# Fitting a minibinder to a phage tail assembly protein

A phenylalanine sits on a helix of this bacterial phage tail assembly protein, just past a loop carrying proline and valine. Together with a second phenylalanine nearby, it offers a largely hydrophobic surface to two helices of a 91-residue minibinder.

Target sequence: MKIIFKKPFNFEGKDYMDLDLDMDALTGRDLINANKEAVALGDASPVNEFSKTYLAAVAAKAAKVPVDMILSLPASDFTSLTLQVQNFLFGMESGVVEQSKNSEKLVC

Starting binder: SRAVVRFSIRKIRLIEANMDQAFAMLRNAKKPGPVARAQDALGRLHGILMEHKRKIREFARRADLSDPENRSLVEEGLRLANDVEEKARNN

Computed backbone of the complex, before any changes:
């Protein structure tokens, strides 16, 4: 997953035009550690997949950058990045196991 | 104590925000996988909502409701919990 910034973004003296998020390389340990980091940053979301702090921490793990870099992005790039990470986690891209067997859990 | 109720009210507001995101995902989802995950998230949120509603009701049972601060917290908490529960039922 490649996130392309609207403008060059400077972090620690270097300009970045994009971030390459290797989402498929993430492990369950990476997600657990991202949640711990998000909680340490003040995340209180009941479902962490809806927390922008957690999504930023997951993105930092996937890009192998500090979470502070993600948190420092311009708001539009941050919003675009966190939305794309959320869509991956909810399986809106291919590779998510179908759960039609659980249709009886539907909330109407 | 009142601190427990205030914490529960704050959590219920976060639950409502998460439910709104889950509703948006259901409106936009085109495949069974994302639908099932969004519905699972709603079920988890409902369970957490009921836990906080129970905590507010426990406070109401023990508290001196002639104290206007106690009464106001209970009324606010239960109204919010019921509104969020109804919103989820209507979506």
């Amino acid at each position: 997953m490649k996130i392309i910034f609207k403008k060059p973004f400077n972090f620690e003296g270097k300009d970045y035009m994009d971030l390459d998020l290797d989402m498929d390389a993430l492990t369950g340990r990476d997600l657990i550690n991202a949640n711990k980091e998000a909680v340490a940053l003040g995340d209180a979301s009941p479902v962490n997949e809806f927390s922008k702090t957690y999504l930023a921490a997951v993105a930092a793990k996937a890009a192998k950058v500090p979470v502070d870099m993600i948190l420092s992005l311009p708001a539009s790039d941050f919003t675009s990045l966190t939305l794309q990470v959320q869509n991956f986690l909810f399986g809106m891209e291919s590779g998510v196991v179908e759960q039609s067997k659980n249709s009886e859990k539907l909330v109407c | 104590s009142r601190a427990v109720v205030r914490f529960s009210i704050r959590k219920i507001r976060l639950i409502e925000a998460n439910m709104d995101q889950a509703f948006a995902m259901l409106r936009n989802a085109k495949k069974p996988g994302p639908v099932a995950r969004a519905q699972d998230a709603l079920g988890r949120l409902h369970g957490i909502l009921m836990e906080h509603k129970r905590k507010i009701r426990e406070f109401a049972r023990r508290a001196d409701l002639s104290d206007p601060e106690n009464r106001s917290l209970v009324e606010e908490g239960l109204r919010l919990a019921n509104d969020v529960e109804e919103k989820a039922r209507n979506n």

All structures here were modelled, so every effect on binding is a prediction rather than a measurement. Each variant was made from the best design so far, called the baseline, and compared with it.

## 1. R37E

R37E scored far below the baseline. On the binder's second helix, Arg37 had rested against target Phe90 and hydrogen-bonded to the backbone of target Leu89. Glutamate reverses the charge and cannot donate such a bond, a plausible cause, although the variant could not be placed reliably.

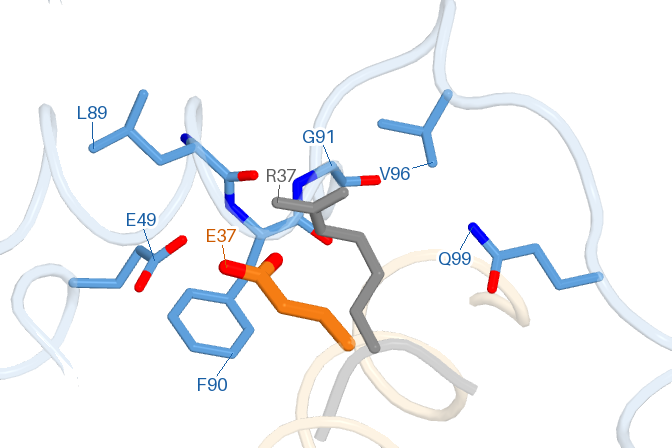
R37E overlaid on the earlier pose, with the old side chain gray, the new one orange, and target residues, including Leu89 and Phe90, blue. The close-ups each come from a single predicted structure, whose polar contacts are dashed; the discussion ignores those that don't recur across predictions.

## 2. R37L

R37L came out behind in the prediction. Its placement was uncertain, but the result suggests that a hydrophobic side chain alone could not replace arginine's reach and polar tip.

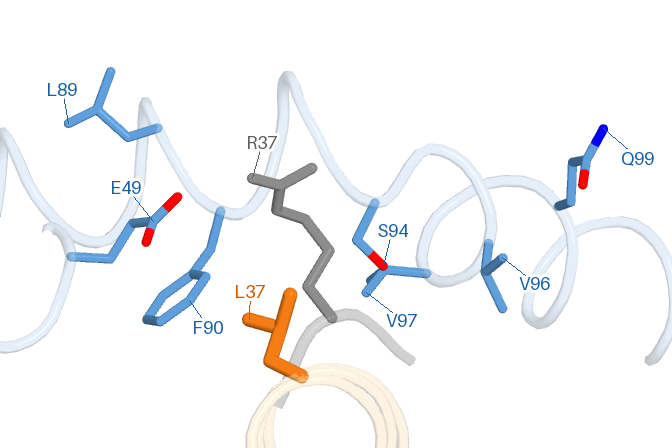
R37L with target residues including Glu49, Leu89 and Phe90.

## 3. A22I

With A22I, the modelled interface deteriorated. Ala22, on the binder's first helix, had lain against target Phe50. No dependable pose emerged, and the branched isoleucine may have crowded that ring.

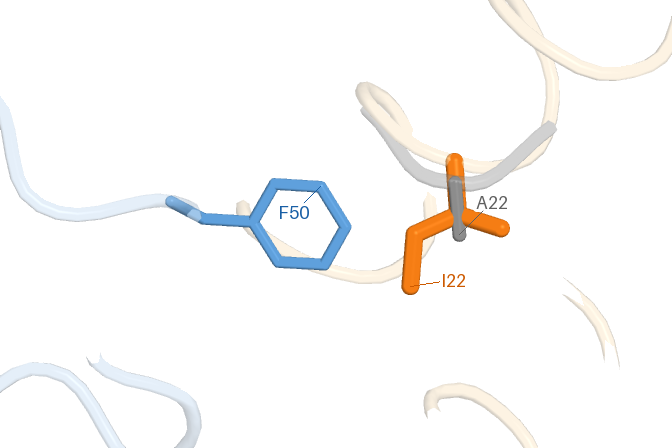
A22I overlaid on the earlier pose beside target Phe50.

## 4. Q21F

Q21F fell far behind in the prediction. Binder Gln21 had also touched target Phe50 from the first helix. Aromatic rings can pack well together, but this variant had no clear placement, perhaps because the position suited a flexible, polar side chain.

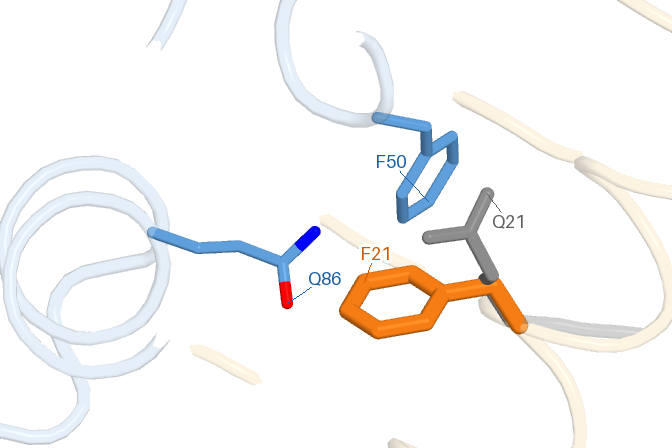
Q21F overlaid on the earlier pose near target Phe50 and Gln86.

## 5. K11I

K11I scored below the baseline. Lys11, early in the binder's first helix, had hydrogen-bonded to the backbone of target Ala44. Isoleucine's side chain cannot do so, which may explain the result, though its pose was unresolved.

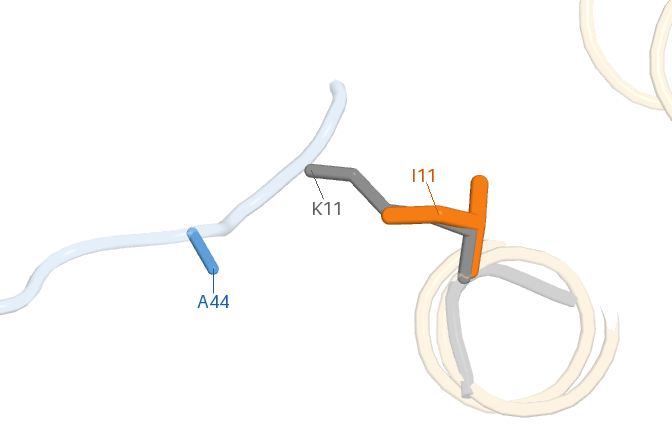
K11I overlaid on the earlier pose beside target Ala44.

## 6. K11Q

K11Q came out ahead in the prediction and became the baseline. Glutamine kept the bond to target Ala44, apparently without needing lysine's charge. Elsewhere, binder Gln21 gained a hydrogen bond to target Gln86, and binder Ala41 met target Phe90. Binder Leu14 left target Ala44, while binder Asn18 lost its bonds to target Ser45 and Val47, so no single contact explains the gain.

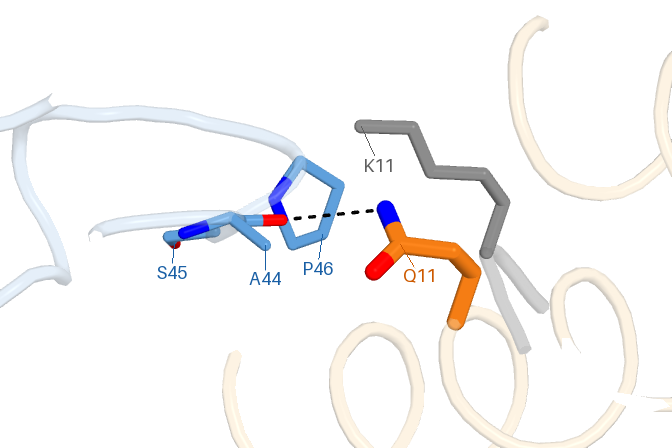
K11Q with target Ala44, Ser45 and Pro46.

## 7. Q21L

The modelled interface deteriorated sharply with Q21L. Leucine removed the amide that linked binder Gln21 to target Gln86, and no trustworthy pose remained. As with phenylalanine here, extra hydrophobic surface beside target Phe50 seemed a poor trade for a polar group.

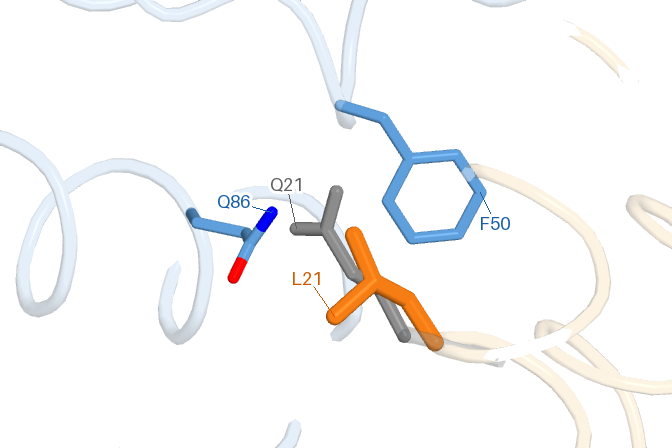
Q21L with target Phe50 and Gln86.

## 8. N28R

N28R scored above the baseline and was carried forward. At the end of the binder's first helix, Asn28 had only grazed target Met92. Arginine settled against that methionine and hydrogen-bonded to target Asn87, probably thanks to its longer reach. Binder Asn18 also regained its bond to target Ser45.

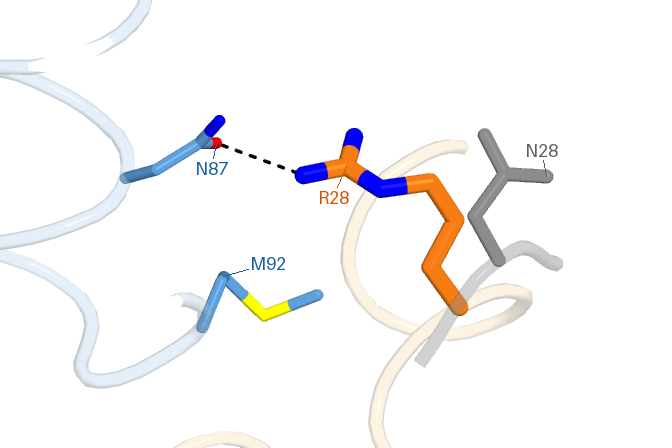
N28R with target Asn87 and Met92.

## 9. Q11F

The prediction put Q11F behind the baseline. Phenylalanine leaned on target Pro46 but gave up the backbone bond to target Ala44. Although binder Asn18 gained contacts with the same loop, the result echoed K11I, suggesting that this position favored a hydrogen-bond donor.

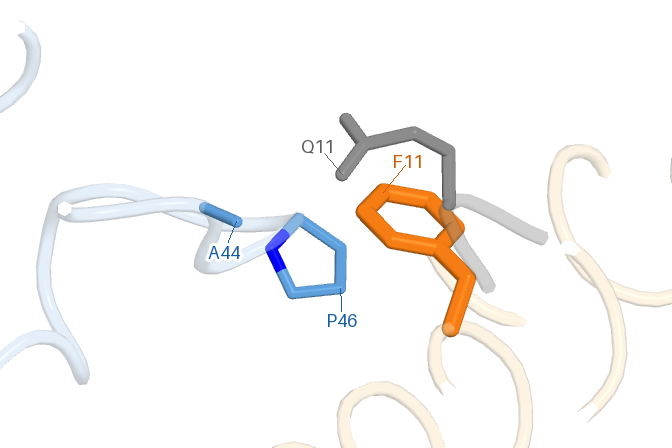
Q11F with target Ala44 and Pro46.

## 10. R37I

R37I landed far below the baseline. Binder Arg37 had still been lying against target Phe90, and the shorter, branched isoleucine may have been unable to mimic it. The new pose was too uncertain to tell.

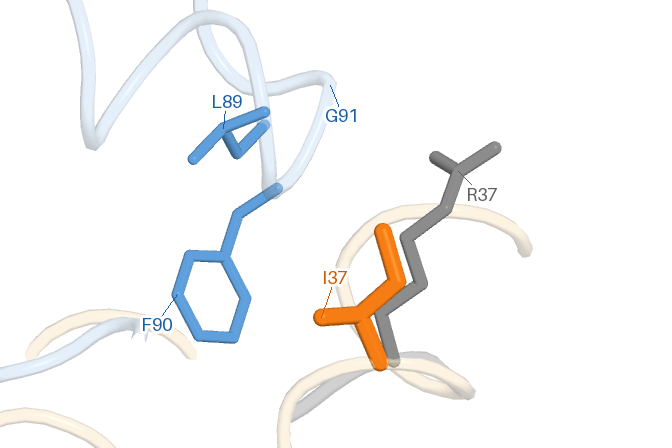
R37I overlaid on the earlier pose near target Leu89, Phe90 and Gly91.

## 11. I48K

I48K improved the modelled interface and was kept. On the binder's second helix, lysine touched target Pro46 as isoleucine had, presumably through its hydrocarbon stem, while binder Asn18 lost its bond to target Ser45. These contacts do not explain the improvement.

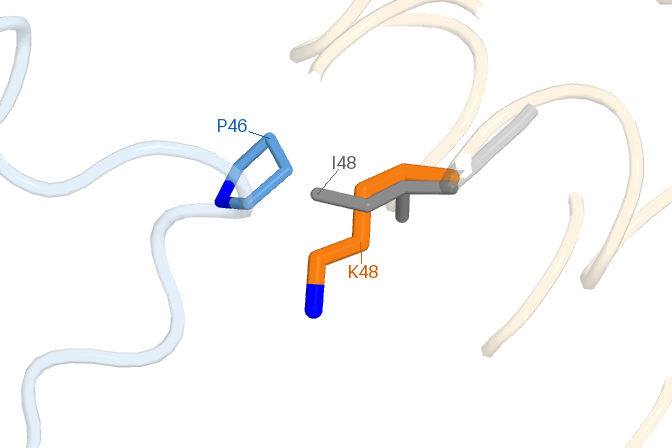
I48K beside target Pro46, with the old binder overlaid on the new pose.

## 12. N18M+M25W

N18M+M25W came out far behind in the prediction. Both first-helix residues had touched target Phe50, and binder Met25 had also reached target Gln86 and Phe90. Tryptophan may have been too bulky for that space, but with simultaneous edits and no reliable pose, neither can be singled out.

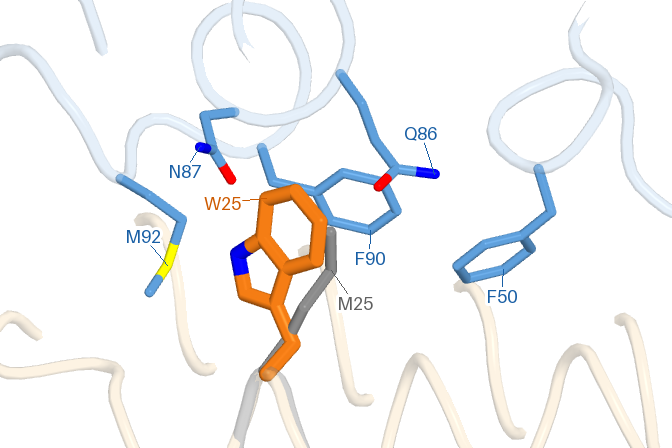
M25W overlaid on the earlier pose among target residues including Phe50, Gln86 and Phe90.

## 13. R37H

With R37H, the design scored far below the baseline. Histidine stayed against target Phe90 and added a hydrogen bond to target Glu49, while binder Leu14 and Asn18 gained loop contacts. Binder Ala41, however, lost target Phe90. The added contacts apparently could not make up for replacing arginine.

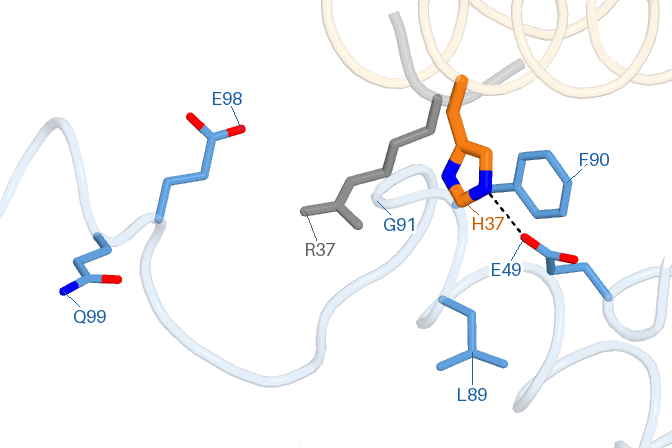
R37H with target residues including Glu49, Leu89 and Phe90.

## 14. R37L

On this later baseline, R37L made the modelled interface deteriorate severely. Leucine still touched target Phe90, but binder Ala41 lost that ring and binder Arg44 lost target Val47. Arg37 may therefore have helped seat the binder's whole second helix.

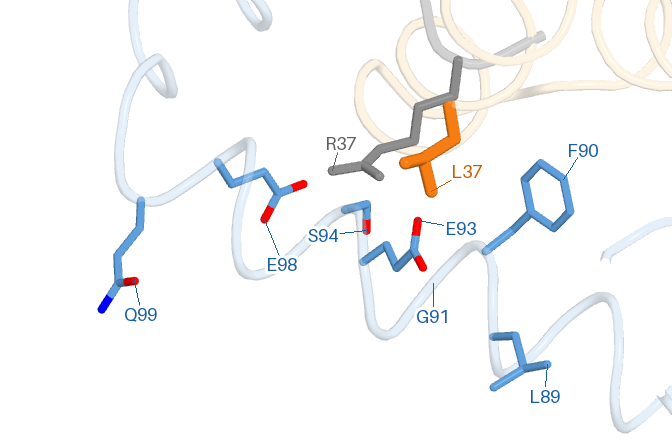
R37L with target residues including Leu89, Phe90 and Gly91.

## 15. M25A

M25A finished far behind in the prediction. Binder Met25 had spanned target Phe50, Gln86 and Phe90. Trimming it to a methyl group probably left a gap at the heart of the interface, though the variant had no convincing placement.

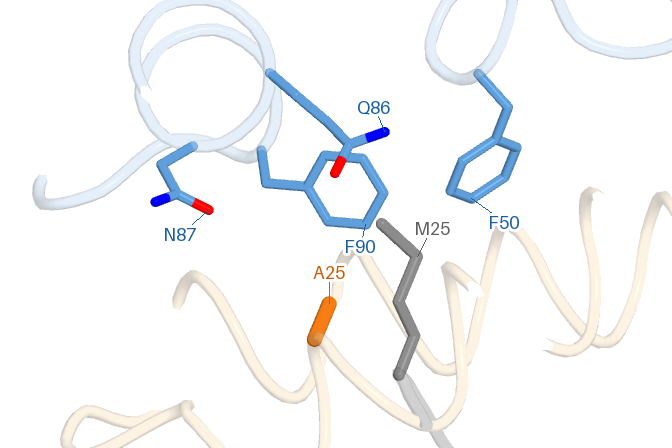
M25A with target Phe50, Gln86, Asn87 and Phe90.

## 16. A22F

A22F scored far below the baseline. Binder Ala22 had only brushed target Phe50, but light contact need not mean spare room. Like isoleucine, phenylalanine left the pose in doubt, consistent with a tight size limit here.

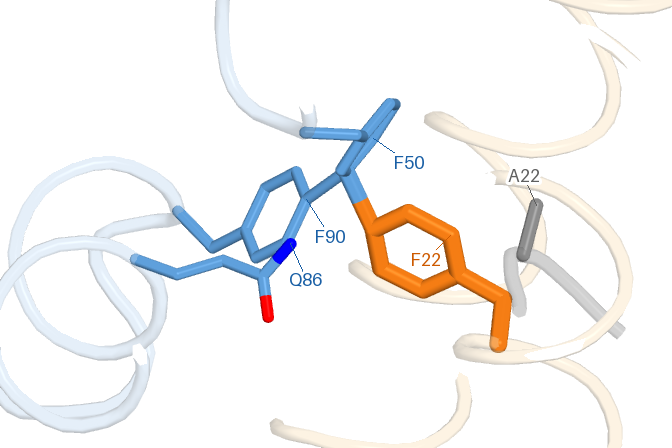
A22F with target Phe50, Gln86 and Phe90.

## 17. R44Q

The modelled interface deteriorated with R44Q. From the second helix, binder Arg44 had rested on target Val47 and formed a salt bridge with target Glu49. The shorter, neutral glutamine held no lasting contact with the target, a loss that seemingly outweighed new loop contacts from binder Leu14 and Asn18.

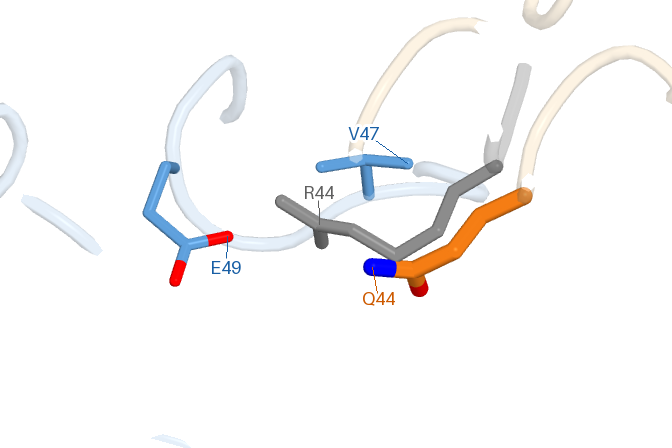
R44Q with target Val47 and Glu49.

## 18. L14I

L14I came out ahead in the prediction and joined the baseline. Both side chains met target Pro46 from the first helix, while binder Leu45 exchanged its contact with target Pro46 for one with target Phe50. Moving the side chain's branch point may have let neighboring residues fit better.

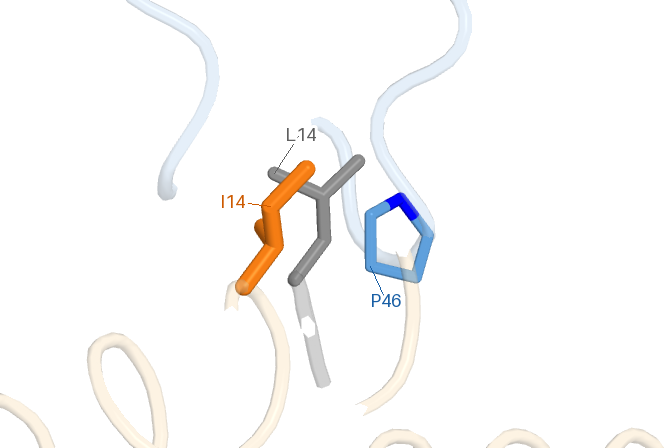
L14I beside target Pro46.

## 19. P34S+A38L

P34S+A38L scored above the baseline, and both edits were kept. Near the start of the binder's second helix, Pro34 had touched target Gly91 and Met92, whereas serine hydrogen-bonded to the backbone of target Phe90 and Gly91. Binder Leu38 pressed against target Phe90, which alanine had scarcely reached.

Binder Met25 also regained target Met92, and binder Arg37 its bond to target Leu89, although binder Arg28 lost its bond to target Asn87. Backbone bonding and fuller packing could both have helped, but neither edit was tested alone.

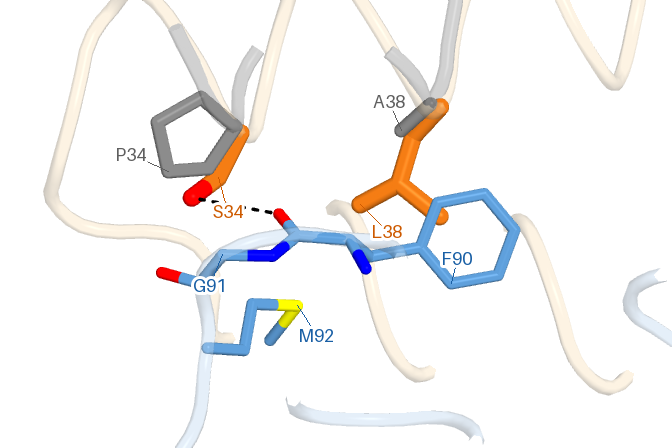
P34S+A38L with target Phe90, Gly91 and Met92.

## The resulting design

The best design carried K11Q+L14I+N28R+P34S+A38L+I48K. It came out far ahead of the start in the prediction, with a confidently modelled interface.

Final sequence: SRAVVRFSIRQIRIIEANMDQAFAMLRRAKKPGSVARLQDALGRLHGKLMEHKRKIREFARRADLSDPENRSLVEEGLRLANDVEEKARNN

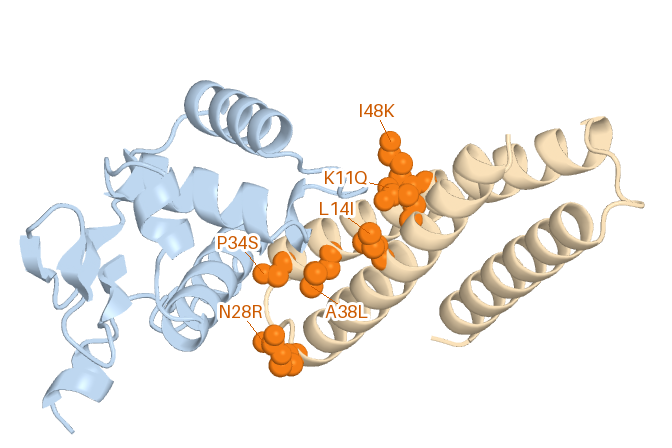
The final complex, with the target pale blue, the binder pale orange and side chains that differ from the start as orange spheres.

## What this target wants from a binder

The predictions favor hydrophobic cover for target Phe50, Phe90 and Pro46. On the binder, that means a small Ala22 and an aliphatic Leu45 against the first ring, a flexible Met25 with Leu38 and Ala41 against the second, and Ile14, Ile15 and the long Lys48 side chain around the proline.

Around this core, they favor polar side chains of suitable reach. Binder Gln11 and Ser34 bond to the target's backbone, though the serine was only tested alongside Leu38, and binder Gln21 pairs with target Gln86. Arginine suits binder position 28 against target Met92, position 44 opposite target Glu49, and especially position 37 beside target Leu89 and Phe90, where every replacement tried fell behind.

The predictions argue against hydrophobic substitutes at binder positions 11, 21 and 37, added bulk at 22, trimming Met25 to alanine, and giving up the Arg44 salt bridge.